The starting design is a nanobody modelled against a cupin 2 conserved barrel domain protein from Desulfocurvibacter africanus.

Target: MSESQEKASSRPGPSRKIVVLEDSFRVTEMTLPPGGEVRPHRHTWMTDVFYGLAGELLLKVEGQEAFRLACGASAEVRPGLLHGARNVGADEGRFLLVQHGGRYDFVEPSEDMAE

Starting nanobody: QVQLQESGGGLVQAGGSLRLSCAASGGTFSKYAFAWFRQAPGKAREFAAGIRRSGSYTDYEDSVKGRFTISRDNAKNTMYLQMNSLKPEDTAVYYCAAVKGGSTSYFGEEYEMSYWGKGTQVTVSS

With each chain numbered sequentially, the binder's CDR3 pairs its backbone with that of target Phe106, runs along target Arg103 to Glu108, and reaches strands bearing target Arg16, Ile18 and Leu21. CDR1 and CDR2 meet the target's acidic tail. Every structure and outcome here comes from computation, with no laboratory measurement.

The first candidate, S103I, replaces a CDR3 serine resting against target Phe106. This variant is predicted to bind less avidly than the starting design. It has no reliable modelled placement, so we can only infer that branched isoleucine is too bulky here.

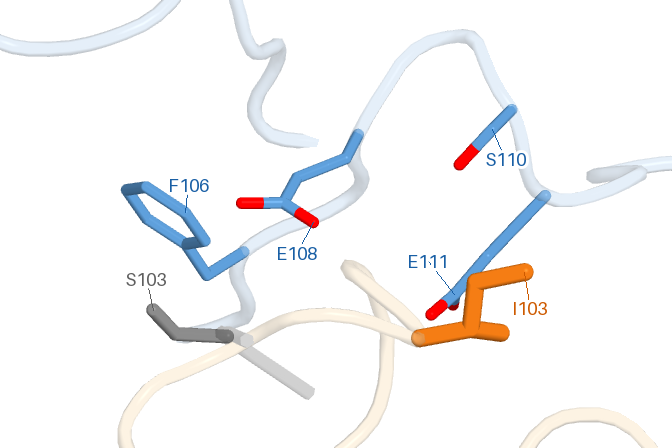
S103I is overlaid on the earlier pose, old side chain gray and new orange, with target Phe106 and Glu108 in blue. In every panel, a dashed line is a polar contact in that particular model; some don't hold up in repeat predictions, and the text doesn't count them.

In K100N+Y115E, the original lysine lies against target Trp45 and Asp105 and forms a salt bridge with target Glu115, while the tyrosine hydrogen-bonds to target Arg103. The change decreases predicted affinity. The binding geometry is uncertain, but removing positive charge and adding negative charge may suit this largely acidic stretch poorly.

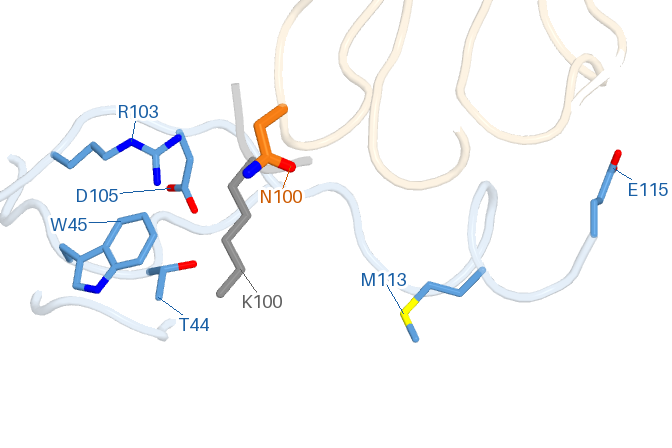
K100N is shown with target Trp45, Asp105 and Glu115.

Y106W+Y111T exchanges two CDR3 tyrosines, the first touching target Pro14, Arg16 and Phe106, the second target Arg16, Ile18 and Leu21. Binding drops, per the model. No clear arrangement emerges; tryptophan could be too large, or threonine too small and polar.

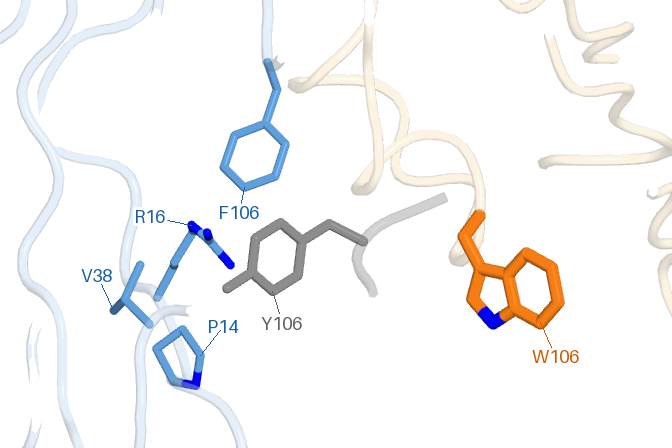
Y106W is overlaid on the earlier pose beside target Pro14, Arg16 and Phe106.

R53S+Y111M alters binder Tyr111 again, along with a CDR2 arginine that forms a salt bridge with target Glu111. The pair is predicted to make the binder less potent. Its contacts cannot be trusted, although serine clearly cannot supply arginine's charge.

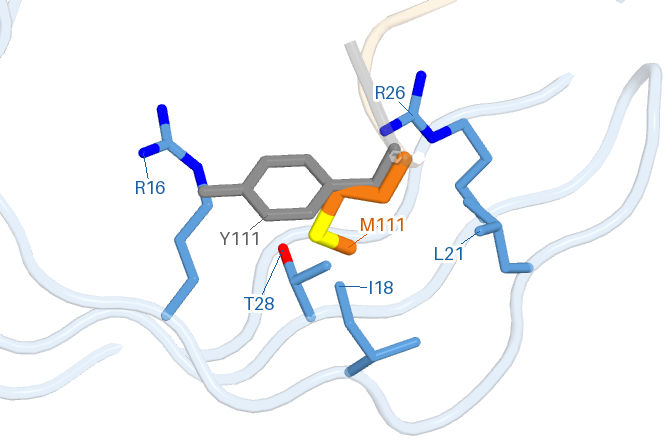
Y111M is overlaid on the earlier pose near target Ile18, Leu21 and Arg26.

Y111I+S114G replaces the same tyrosine and a serine that contacts target Arg103 and Tyr104. The computed verdict is improved binding, making this the best design so far. Binder Ile111 nestles against target Ile18, Leu21 and Thr28, and binder Gly114 keeps only a backbone hydrogen bond to target Arg103. Elsewhere, binder Glu109 gains a salt bridge to target Arg16, while binder Tyr115 loses its hydrogen bond. Isoleucine plausibly suits the aliphatic patch, but neither substitution is tested alone.

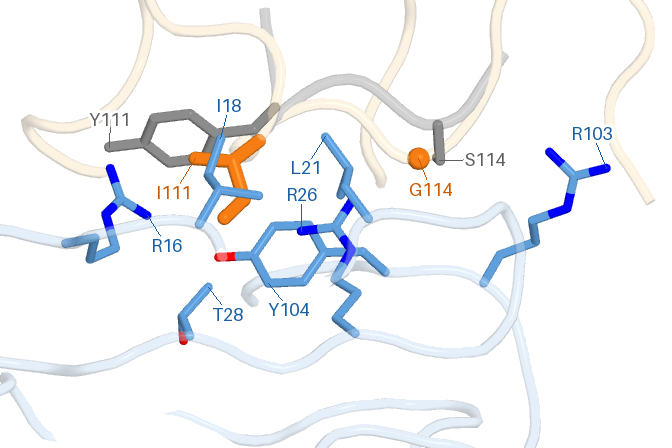
Y111I+S114G is shown with target Ile18, Leu21, Thr28, Arg103 and Tyr104.

On that new background, T28K+R53K changes a CDR1 threonine that grazes target Glu115 and the arginine paired with target Glu111. The variant is expected to bind far less avidly than the best design so far. No dependable structure explains why. Position 53 stays positive, so either arginine's shape matters or the binder's new Lys28 is poorly tolerated.

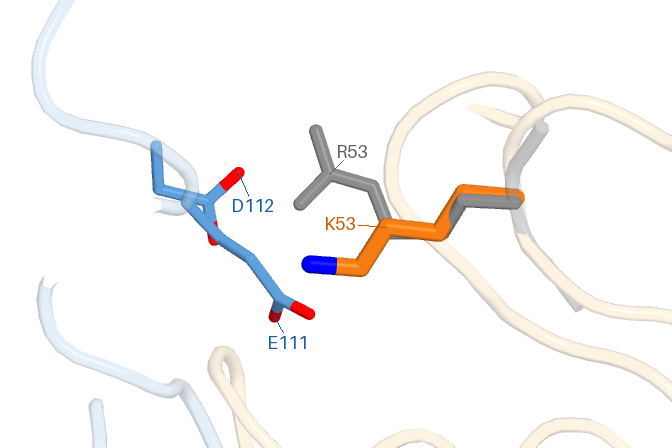
R53K is overlaid on the earlier pose beside target Glu111 and Asp112.

G101N+G102V gives side chains to two CDR3 glycines. The first brushes target Phe106, Val107 and Glu111, and the second bonds to the backbone of that phenylalanine. The change sharply decreases predicted affinity. The complex is left unresolved; side chains may crowd the backbone pairing or forbid a bend that glycine allows.

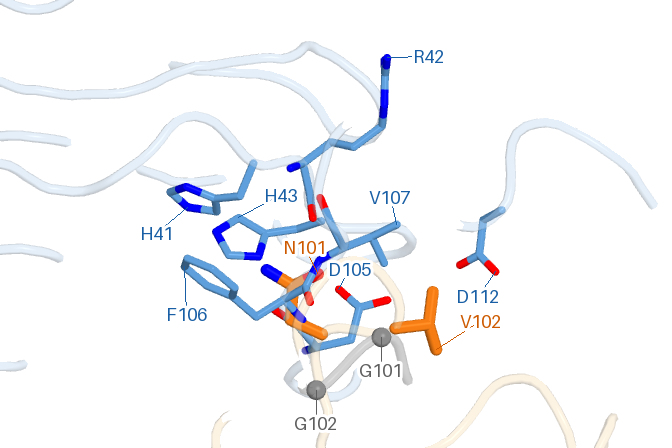
G101N+G102V is overlaid on the earlier pose near target Asp105, Phe106 and Val107.

G114A adds a methyl group where the binder's backbone bonds to target Arg103. Binding drops steeply, per the model. No convincing placement is found. Serine was accommodated in the starting design, so any need for glycine's size or flexibility may depend on the present loop.

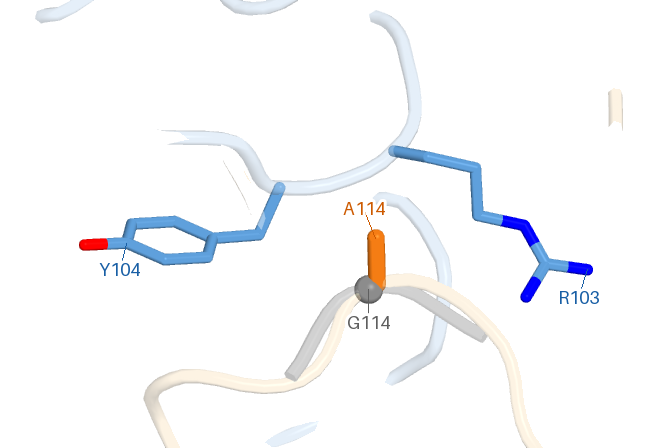
G114A is overlaid on the earlier pose beside target Arg103 and Tyr104.

K100R replaces a lysine that now hydrogen-bonds to target Thr44 and lies against target Trp45 and Asp105. It is expected to render the binder more potent, and it is carried forward. Arginine keeps those contacts, adds a salt bridge to target Asp105, and reaches target Met113, bonding to its backbone. Its broad guanidinium group probably serves several partners at once better than lysine's amine can.

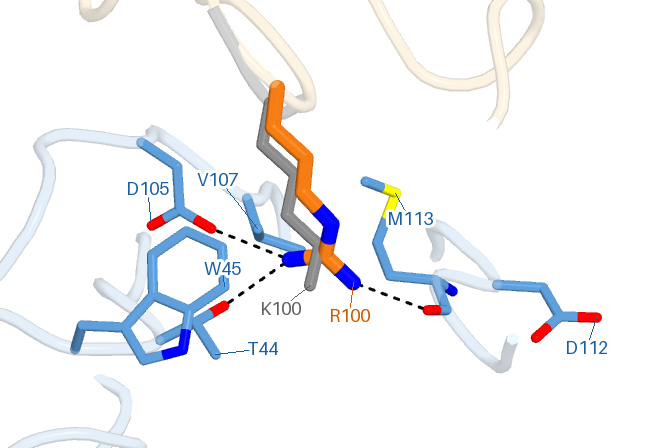
K100R is shown with target Thr44, Trp45, Asp105 and Met113.

R100T+S105W exchanges that arginine and a serine hydrogen-bonded to target Arg39. The predicted verdict is greatly reduced binding. The new contacts are uncertain, but threonine seems too short to reach arginine's partners, and tryptophan may add crowding.

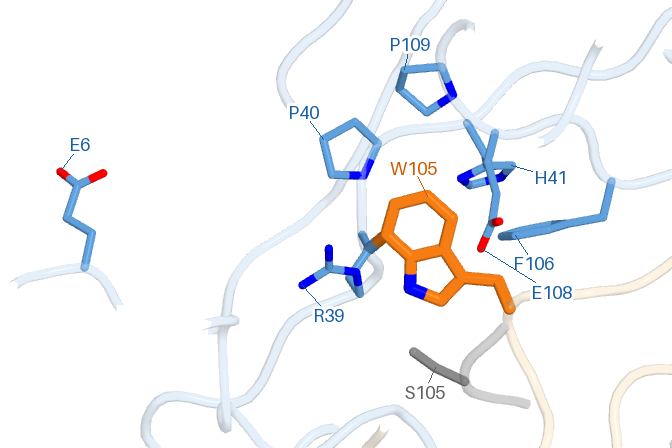
S105W is shown with target Arg39, Phe106 and Glu108.

Y106Q replaces a tyrosine that leans on target Pro14, Arg16 and Phe106 and bonds to the backbone of target Glu37 and Arg39. The variant is predicted to bind less avidly than the best design so far. Glutamine finds no lasting partner, and binder Ser105 loses its bond to target Arg39, suggesting that the ring helps seat this version of the loop.

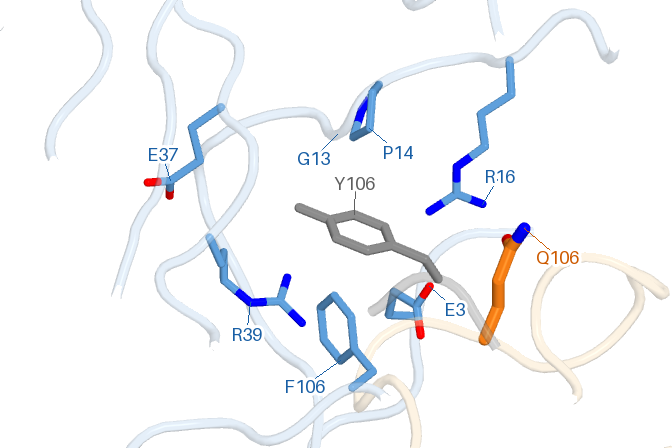
Y106Q is shown with target Pro14, Arg16, Arg39 and Phe106.

R52Y changes a CDR2 arginine with no persistent target contact. The substitution decreases predicted affinity. Tyrosine finds no partner either, but contacts shift elsewhere: binder Val99 leaves target Asp105 and binder Ile111 leaves target Thr28, while binder Tyr115 regains its bond to target Arg103. The effect may be indirect, through the positioning of CDR3.

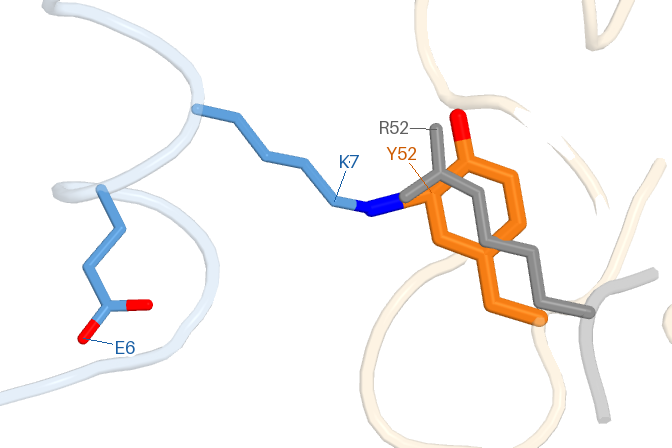
R52Y is shown with target Glu6 and Lys7.

T104S+Y106Q replaces a threonine that touches and hydrogen-bonds to target Glu108, together with the tyrosine lying on target Pro14, Arg16 and Phe106. Binding rises, per the model, and both substitutions are kept. Binder Ser104 bonds to target Arg39 as well as Glu108, and binder Gln106 bonds to the backbone of target Pro14. Since Y106Q alone was unfavorable, T104S makes the difference, perhaps because losing a methyl group lets the loop resettle. Whether serine would help without the glutamine is untested.

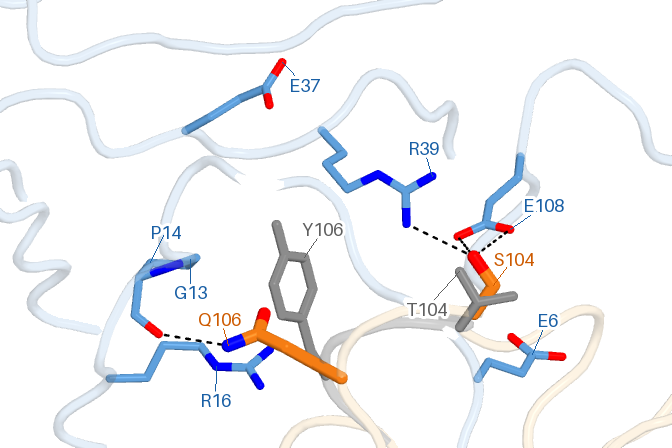
T104S+Y106Q is shown with target Pro14, Arg39 and Glu108.

S103G+S105P changes serines that rest on target Phe106 and Arg39, respectively. The pair is predicted to leave the binder much less potent than the best design so far. Glycine only skims the target, proline makes no sustained contact, and binder Ser104 loses its bonds to target Glu108. Loosening one flank of that serine while stiffening the other probably distorts the loop.

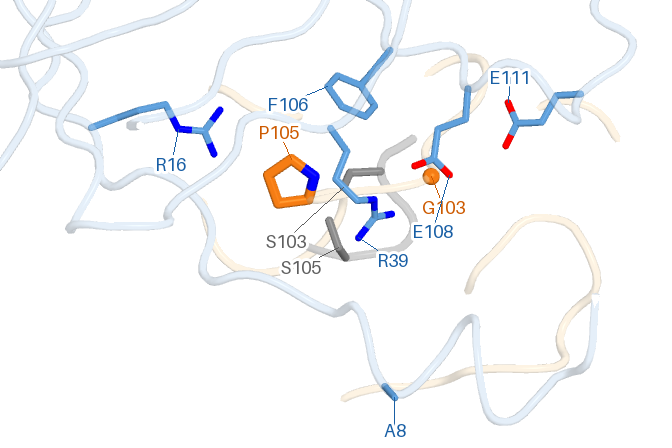
S103G+S105P is shown with target Arg39, Phe106 and Glu108.

R100F+Y115D replaces the arginine paired with target Asp105 and the tyrosine lying against target Arg103. The computed verdict is much weaker binding. No trustworthy arrangement results. Phenylalanine cannot reproduce arginine's polar side-chain contacts, though the aspartate may also contribute.

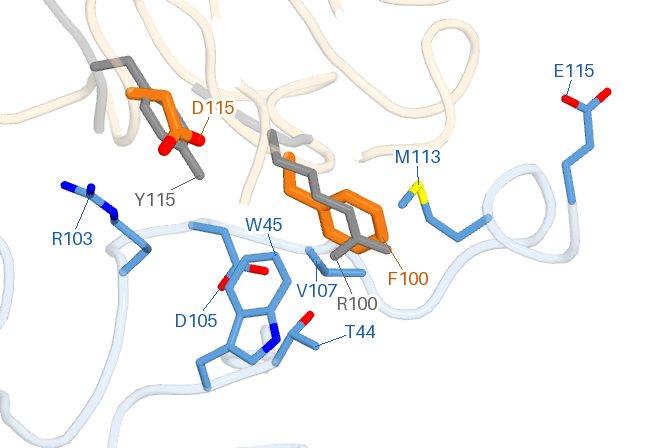
R100F+Y115D is shown with target Trp45, Arg103, Asp105 and Met113.

The best design overall carries K100R+T104S+Y106Q+Y111I+S114G. It is predicted to bind far better than the start, with moderate confidence in the modelled interface.

Final nanobody: QVQLQESGGGLVQAGGSLRLSCAASGGTFSKYAFAWFRQAPGKAREFAAGIRRSGSYTDYEDSVKGRFTISRDNAKNTMYLQMNSLKPEDTAVYYCAAVRGGSSSQFGEEIEMGYWGKGTQVTVSS

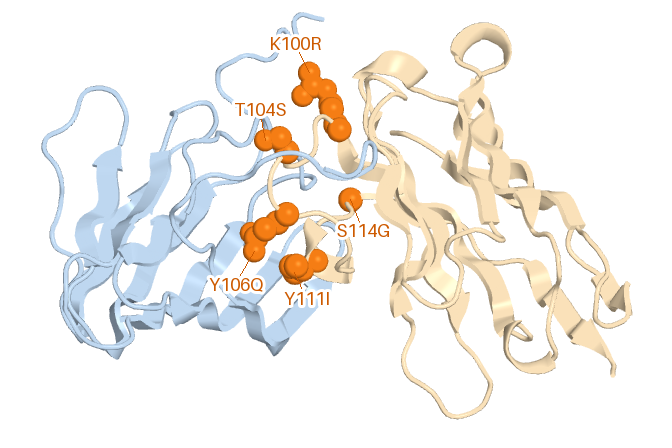
The final complex shows the target in pale blue, the binder in pale orange and the substituted side chains as orange spheres.

For this target, the predictions favor an interface carried by CDR3. They prefer arginine at binder position 100, reaching target Thr44, Asp105 and Met113, and isoleucine at 111, on the patch around target Ile18 and Leu21, accompanied by glycine at 114. A small hydroxyl side chain at binder position 104 links target Arg39 and Glu108, and glutamine at binder position 106 is favored only alongside that serine.

The predictions also support keeping binder Gly101, Gly102, Ser103 and Ser105 along the close-fitting loop, binder Arg53 opposite target Glu111, and binder Tyr115 against target Arg103, although most of that evidence comes from paired substitutions. They discourage adding bulk to the loop's small residues, removing positive charge that faces the acidic tail, and assuming that a residue without target contacts, such as binder Arg52, is free to change.